The target is the cell division inhibitor SulA from Alkalimonas.

Target sequence: MSSPQSRKQTSMNISNQPGLHYCLPSAEQQESRYLHELLQQQQHAKGWTLILAPETTSLKVLADMEVFQQSRTLLIHRKQIQDLAGTLKKAILAGTCSCIINFAELTDLQQTHELSLLAESCGCAVYCFTTNTSWCH

Starting antibody Fv, numbered sequentially along each chain: VH: EVQLVESGGGLVKPGGSLKLSCAASGFTNSNSLMSWVRQTPEKRLEWVAMIFFWSLLTYYPDSVKGRFTISRDNAKNTLYLQMSSLRSEDTAMYYCAREGNGGELDYWGQGTLVTVSA VL: DIQMTQSPASQSASLGESVTITCLASQTGPNSAAWYQQKPGKSPQLLIYAIDDLADGVPSRFSGSGSGTKFSFKISSLQAEDFVSYYCQQWQQTYLTFGGGTKLEIK

The two are predicted to dock like this:
């Protein structure tokens, strides 16, 4: 959903409302700008930012960001996740994270809807990315 | 009210093993990041282990990695520190602590003393 | 790795005075710091988190400030119970790092 002031394709307003948010990166540079803006917003937050299942390319992009080095982040690698939906549910319910950046694909529509409702009720913003492909709702 | 109570400290010879316990009450520890922190005889505070919520991950500094293992039993709401290959420099008061949302340790137990001496 | 250099290691002061304790990080890291009080024979207790937020029940004479690599902790109008030890702490990813401590002694 674009804002009325989004006249440039590279300018994005990132909502901080609780719930699931889908990121539609069309290129690695757009993913980088999105991640930078997200982390910039979190610098004043009191909770943790959880990064879930990043790909190697996304890790390299993050490692070069000064704002990432200055952010309070917890990181779970893809190989450490056996149940993505269960891991997300536990993270949302724990109340430790104000922001979750999820690189893993949620393929079950009902499960995704339930997670969205849970994130809203717990005050958690979850941002879903894919590996260099457009996300589908 | 949040309470953390450590136990299992004692005197042990170098090369020995010891298992510390931390009974949690007033919160569900599986929903929290939990840490073990030790205080040396010189009064320095040293972090030695952390466990993620729901035991998703554990982390250790290099000084104890491979020798110490943090774990928890969710049914008993209890945190553990298994220590092996103990050295004289591991002599310390061992505290368990809960991590808050900003990385601070908002609740500490009373500590349990571990003495490693020949 | 970030090293935290806390100074002074020891400080003498009189009742009613103000003191400032500093922690210096060896490099720029997370813009966050915590401060603990430890009474003799007791565990550390959180006083300040997130640089300048007071923990519940902590008197307003305690305050924190700082950014970047330098963080400060101040006690205004020292009271008798304040002559104990203090530690700073910072978080870097998965590691917690503590300063070396400051023992505050009454003149």
């Amino acid at each position: 959903m674009s804002s009325p002031q989004s006249r440039k394709q590279t300018s994005m307003n990132i909502s901080n409302q609780p719930g699931l948010h889908y990121c539609l990166p069309s290129a690695e540079q757009q993913e980088s700008r999105y991640l930078h803006e997200l982390l910039q917003q979190q610098q004043h937050a009191k909770g943790w930012t959880l990064i879930l299942a990043p790909e190697t390319t996304s890790l390299k992009v993050l490692a070069d960001m000064e704002v990432f080095q200055q952010s309070r982040t917890l990181l779970i690698h893809r190989k450490q996740i056996q149940d993505l939906a269960g891991t997300l549910k536990k993270a949302i319910l724990a109340g430790t994270c104000s922001c979750i950046i999820n690189f893993a694909e949620l393929t079950d529509l009902q499960q995704t809807h339930e997670l969205s409702l849970l994130a809203e009720s717990c005050g958690c913003a979850v941002y879903c990315f894919t590996t260099n492909t457009s996300w589908c709702h | 009210e949040v309470q953390l109570v450590e136990s299992g400290g004692g005197l042990v010879k170098p090369g020995g093993s010891l298992k510390l316990s931390c009974a949690a009450s007033g919160f569900t520890n599986s929903n929290s990041l939990m840490s073990w922190v030790r205080q040396t005889p010189e009064k320095r505070l040293e972090w030695v282990a952390m466990i993620f919520f729901w035991s998703l991950l554990t982390y250790y500094p290099d000084s104890v990695k491979g020798r110490f293992t943090i774990s928890r039993d969710n049914a008993k709401n209890t945190l553990y520190l298994q220590m092996s290959s103990l050295r004289s420099e591991d002599t310390a008061m061992y505290y368990c602590a809960r991590e808050g949302n900003g990385g601070e340790l908002d609740y500490w137990g009373q500590g349990t003393l571990v003495t490693v001496s020949a | 790795d970030i090293q935290m250099t806390q100074s002074p290691a020891s400080q003498s002061a009189s009742l009613g005075e103000s003191v400032t304790i500093t922690c210096l990080a060896s490099q720029t890291g997370p813009n966050s710091a915590a401060w603990y009080q430890q009474k003799p024979g007791k565990s550390p207790q959180l006083l300040i988190y997130a640089i300048d937020d007071l923990a519940d029940g902590v008197p307003s004479r305690f305050s924190g400030s700082g950014s970047g690599t330098k963080f400060s902790f101040k006690i205004s109008s020292l009271q008798a119970e304040d002559f104990v030890s203090y530690y700073c702490q910072q978080w870097q990813q998965t590691y917690l790092t503590f300063g070396g401590g400051t023992k505050l002694e009454i003149k």

All structures and binding effects here are computed predictions, with no experimental measurements behind them.

Round 1 changes heavy-chain tryptophan 54 to aspartate and asparagine 101 to arginine. Of the starting design and this variant, the better predicted binder is the variant, which becomes the current lead. In CDR-H2, Asp54 forms a salt bridge with target Lys90, where tryptophan only packed. In CDR-H3, Arg101 replaces a backbone hydrogen bond to target Trp48 with bonds to the backbone of Gly47 and Cys122. Charge pairing plausibly helps, though neither edit is tested alone.

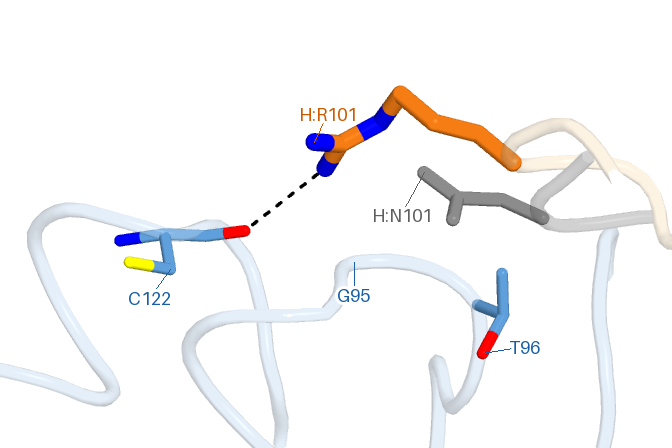
Heavy-chain asparagine 101 (gray) to arginine (orange) near target Gly95, Thr96 and Cys122 (blue), with the old binder laid onto the new pose. Here and below, any dashes link polar atoms that lie close in one sampled model; a bond that most other predictions lack is treated as absent in the text.

Round 2 changes light-chain asparagine 31 to serine, glutamine 93 to phenylalanine and threonine 94 to phenylalanine. Given these edits, the model expects essentially unaltered binding, so the lead stays. The CDR-L3 rings pack against target Phe68, Thr73 and Trp48, and Phe93 adds a backbone bond to Thr73. However, hydrogen bonds to target His44 and the Phe68 backbone disappear, so gains and losses may cancel.

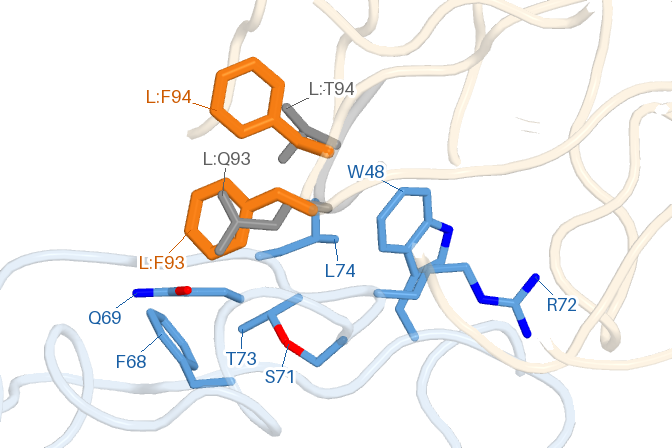
Light-chain glutamine 93 and threonine 94, each to phenylalanine, near target Trp48, Phe68 and Thr73.

Round 3 changes heavy-chain phenylalanine 52 to tyrosine and glycine 102 to glutamate. The variant is predicted to bind less tightly than the current lead and is set aside. Tyr52 still touches target Leu74, while Glu102 contacts Lys46 and Gly47 in place of glycine's backbone bond to Arg72. The pose shifts, and heavy-chain Glu99 loses its hold on target Trp48, which may explain the decline.

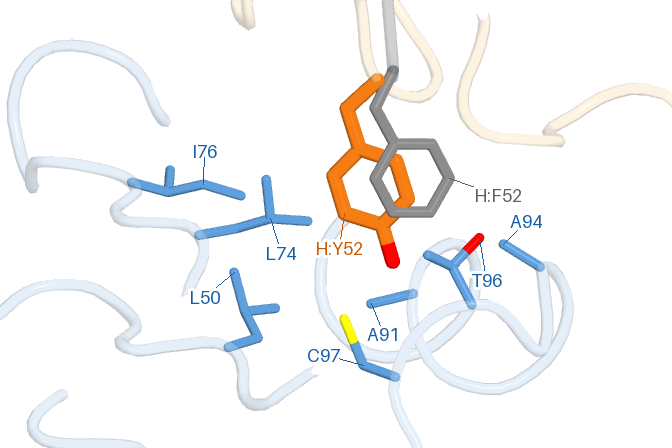
Heavy-chain phenylalanine 52 to tyrosine, near target Leu50, Leu74 and Ile76.

Round 4 changes heavy-chain leucine 33 to tyrosine and glycine 102 to valine. This variant is a much weaker predicted binder than the current lead and is dropped. In the lead, Leu33 of CDR-H1 rests against target Trp48 and the Gly102 backbone bonds to Arg72. Both replacements are bulkier and may crowd the interface, but the variant cannot be placed reliably enough to tell.

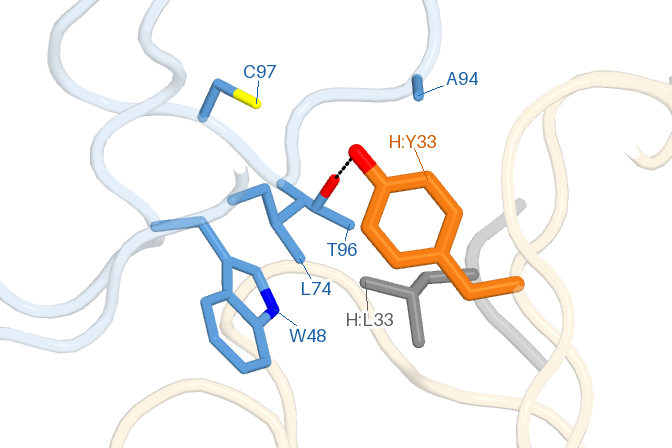
Heavy-chain leucine 33 to tyrosine, near target Trp48, Leu74 and Thr96.

Round 5 changes heavy-chain phenylalanine 53 to tyrosine and tyrosine 59 to leucine. With these in place, predicted binding is far weaker, and the lead stands. Phe53 ordinarily nestles among target Leu50, Ile76, Thr87, Lys90 and Ala91, while Tyr59 covers Leu74. A hydroxyl may suit that largely nonpolar pocket poorly, though no dependable pose emerges to show it.

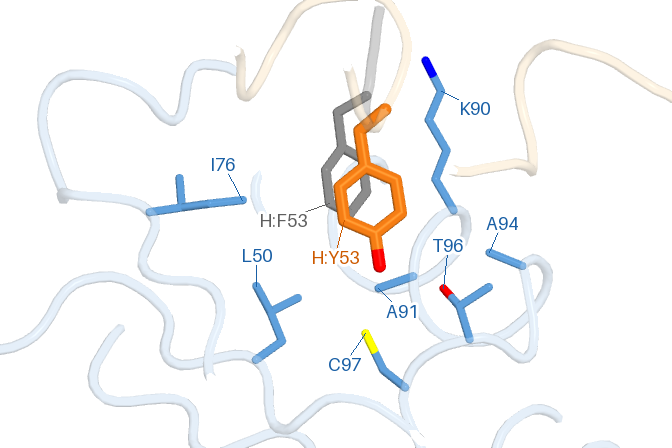
Heavy-chain phenylalanine 53 to tyrosine, near target Ile76, Lys90 and Ala91.

Round 6 changes heavy-chain tyrosine 59 to leucine, light-chain serine 32 to glycine and light-chain alanine 50 to proline. The current lead is predicted to be the better binder by far, and is retained. Leu59 only grazes target Leu74, and Gly32 gives up serine's faint contact with Arg72. Pro50 meets target Lys46 as alanine did. Lost aromatic packing is one possible cause, alongside altered light-chain loop flexibility.

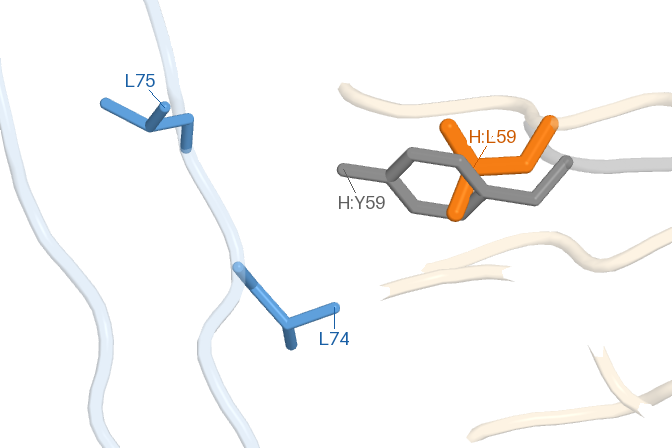
Heavy-chain tyrosine 59 to leucine, beside target Leu74 and Leu75.

Round 7 changes heavy-chain tyrosine 59 to serine and arginine 101 to leucine. The model expects diminished binding, so neither edit is kept. Ser59 no longer reaches target Leu74. Leu101 preserves the backbone bond with target Gly47 and packs against Thr96, but loses the bond to Cys122. Heavy-chain Met50 and Glu99 also lose contacts with target Trp48, so the cost may be spread across the interface.

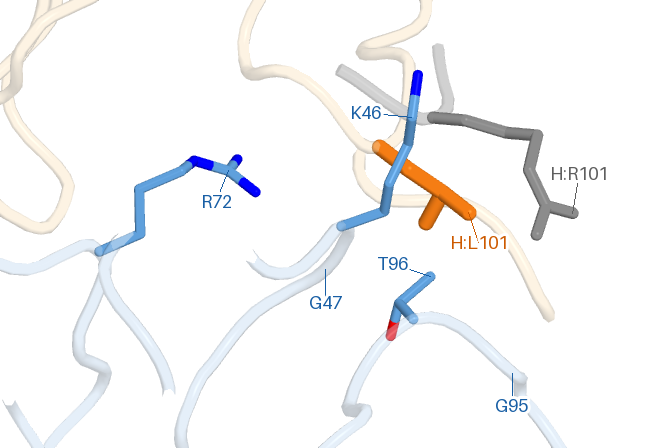
Heavy-chain arginine 101 to leucine near target Gly47, Gly95 and Thr96, with the old binder laid onto the new pose.

Round 8 changes light-chain serine 32 to glycine and aspartate 53 to asparagine. The variant is predicted to bind far less tightly than the current lead and is discarded. Its position on the target is uncertain. Asparagine lacks the charge behind the CDR-L2 salt bridge to target Lys46, a plausible cost, but Gly32 also appears in round 6 and could share the responsibility.

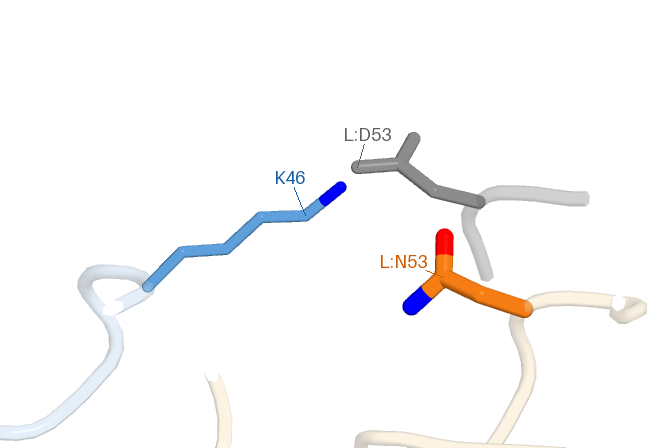
Light-chain aspartate 53 to asparagine, beside target Lys46.

Round 9 changes heavy-chain leucine 57 to alanine and arginine 101 to lysine. This variant is a much stronger predicted binder and becomes the current lead. Both edited residues give up contacts: Ala57 merely brushes the target where leucine packed on Leu74 and Ile76, and Lys101 rests on Gly95 without arginine's hydrogen bonds. Elsewhere, heavy-chain Phe52 gains packing on target Leu50 and Ile76, and heavy-chain Asn31 bonds to target Lys90. The smaller residue at 57 may let Phe52 settle in, although the two edits cannot be separated.

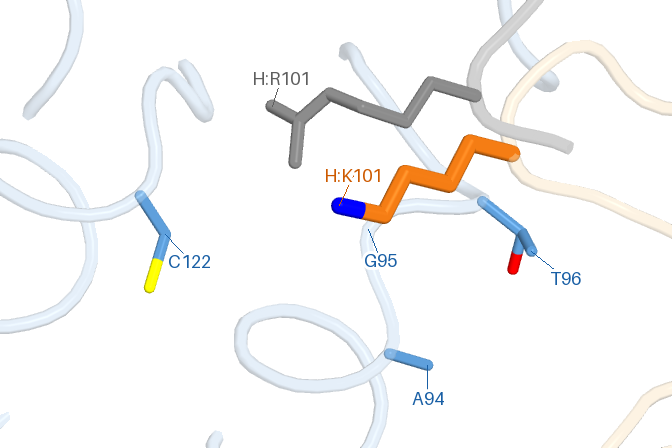
Heavy-chain arginine 101 to lysine, near target Gly95, Thr96 and Cys122.

Round 10 changes light-chain tryptophan 91 to leucine and glutamine 93 to threonine. Predicted binding is now far weaker than for the current lead, which remains. Leu91 still touches target Trp48 and Arg72, though it offers less surface. Thr93 loses packing on target Phe68 and Gln69 and the backbone bond with Ser71. Phenylalanine preserves that bond in round 2, suggesting that the short, branched threonine fits less well.

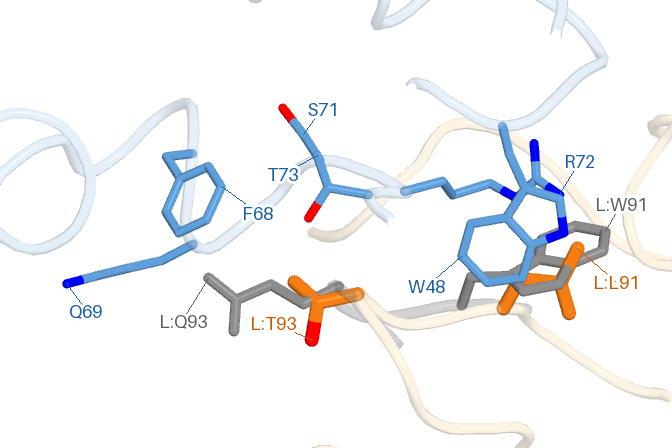
Light-chain glutamine 93 to threonine and tryptophan 91 to leucine, near target Trp48, Phe68, Ser71 and Arg72.

Round 11 changes heavy-chain glutamate 99 to tryptophan and light-chain threonine 94 to leucine. Of the two designs, the current lead is much the better predicted binder and is kept. Trp99 packs against target Trp48 but loses glutamate's hydrogen bond to it, while Leu94 touches target Leu74 as before. Heavy-chain Met50 also parts from target Trp48, hinting that the large ring disturbs its neighbors.

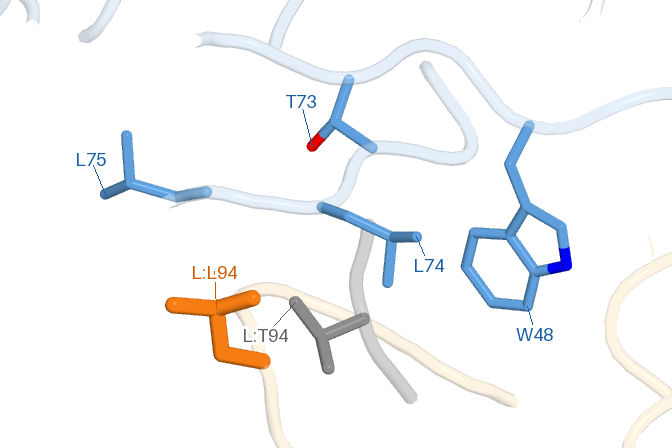
Light-chain threonine 94 to leucine, near target Trp48, Thr73 and Leu74.

Round 12 changes heavy-chain phenylalanine 53 to isoleucine and tyrosine 59 to methionine. The model expects greatly diminished binding, leaving the lead unchanged. Ile53 retains target Lys90 and Ala91 but loses Ala94. Met59 scarcely meets target Leu74 and lacks tyrosine's hydrogen bond to the Leu75 backbone. Hydrophobicity alone apparently does not replace the shape and reach of these rings.

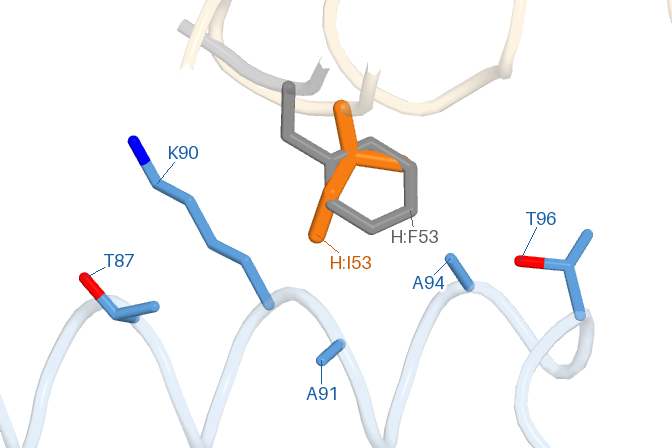
Heavy-chain phenylalanine 53 to isoleucine, near target Lys90, Ala91 and Ala94.

Round 13 changes heavy-chain serine 30 to aspartate, heavy-chain glycine 103 to proline and light-chain threonine 94 to glutamate. The variant is predicted to bind more tightly and takes over as the current lead. Pro103 packs against target Lys46, Gly47, Trp48 and Arg72, a patch glycine hardly touched, and may stiffen CDR-H3. Glu94 trades packing on target Leu74 for a backbone bond with Thr73. Position 30 makes no lasting contact either way. Proline is an appealing explanation, but its share is not isolated.

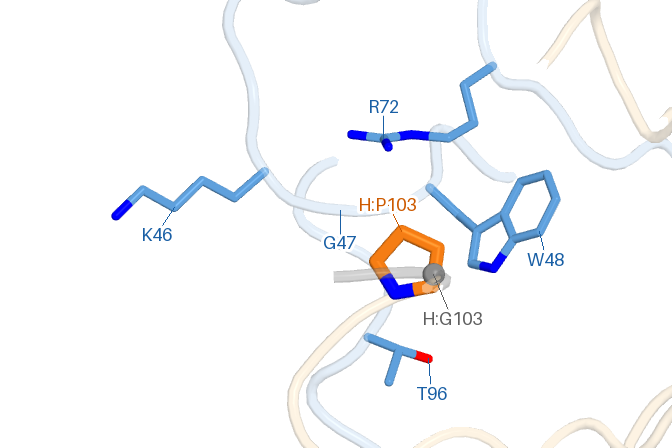
Heavy-chain glycine 103 to proline, near target Lys46, Gly47, Trp48 and Arg72.

Round 14 changes heavy-chain phenylalanine 52 to histidine, heavy-chain glycine 100 to glutamate and light-chain glycine 29 to aspartate. This variant is a far weaker predicted binder than the current lead and is not adopted. His52 keeps target Leu74 but loses Leu50 and Ile76, as might be expected of a smaller, polar ring on a hydrophobic strand surface. Neither new acid finds a steady partner, and replacing the glycines may strain their loops.

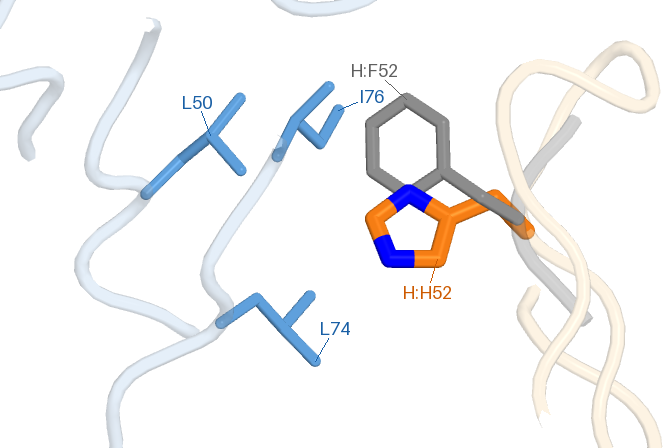
Heavy-chain phenylalanine 52 to histidine, near target Leu50, Leu74 and Ile76.

The best design overall comes from round 13 and carries heavy-chain Asp30, Asp54, Ala57, Lys101 and Pro103 with light-chain Glu94. It is predicted to bind far better than the start, with a confidently modelled interface.

Final sequence: VH: EVQLVESGGGLVKPGGSLKLSCAASGFTNDNSLMSWVRQTPEKRLEWVAMIFFDSLATYYPDSVKGRFTISRDNAKNTLYLQMSSLRSEDTAMYYCAREGKGPELDYWGQGTLVTVSA VL: DIQMTQSPASQSASLGESVTITCLASQTGPNSAAWYQQKPGKSPQLLIYAIDDLADGVPSRFSGSGSGTKFSFKISSLQAEDFVSYYCQQWQQEYLTFGGGTKLEIK

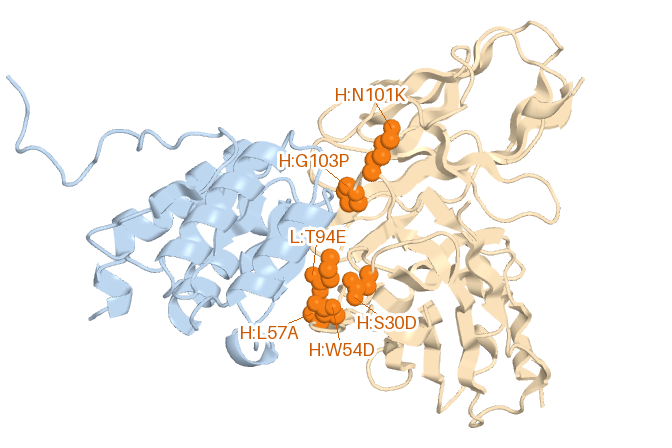
The final complex, with the target pale blue, the binder pale orange and side chains that differ from the start as orange spheres.

On evidence drawn entirely from combined edits, the predictions favor aromatic cover for SulA's hydrophobic strands and adjoining helix. Heavy-chain Phe52 covers target Leu50, Leu74 and Ile76, heavy-chain Tyr59 meets Leu74 and the Leu75 backbone, and heavy-chain Phe53 lies against Lys90, Ala91 and Ala94. Small alanine suits nearby heavy-chain position 57.

Around target Trp48, they favor packing by heavy-chain Met50 and Pro103 and light-chain Trp91, plus a hydrogen bond from heavy-chain Glu99. Acids at heavy-chain 54 and light-chain 53 pair with target Lys90 and Lys46, respectively. Light-chain Gln93 and Glu94 supply backbone bonds along target Ser71 to Thr73, and the leads carry a long basic residue at heavy-chain 101.

The predictions disfavor smaller or more polar replacements for the interface aromatics, added bulk at heavy-chain 33, 99 or 102, glycine at light-chain 32, and loss of the charge facing target Lys46.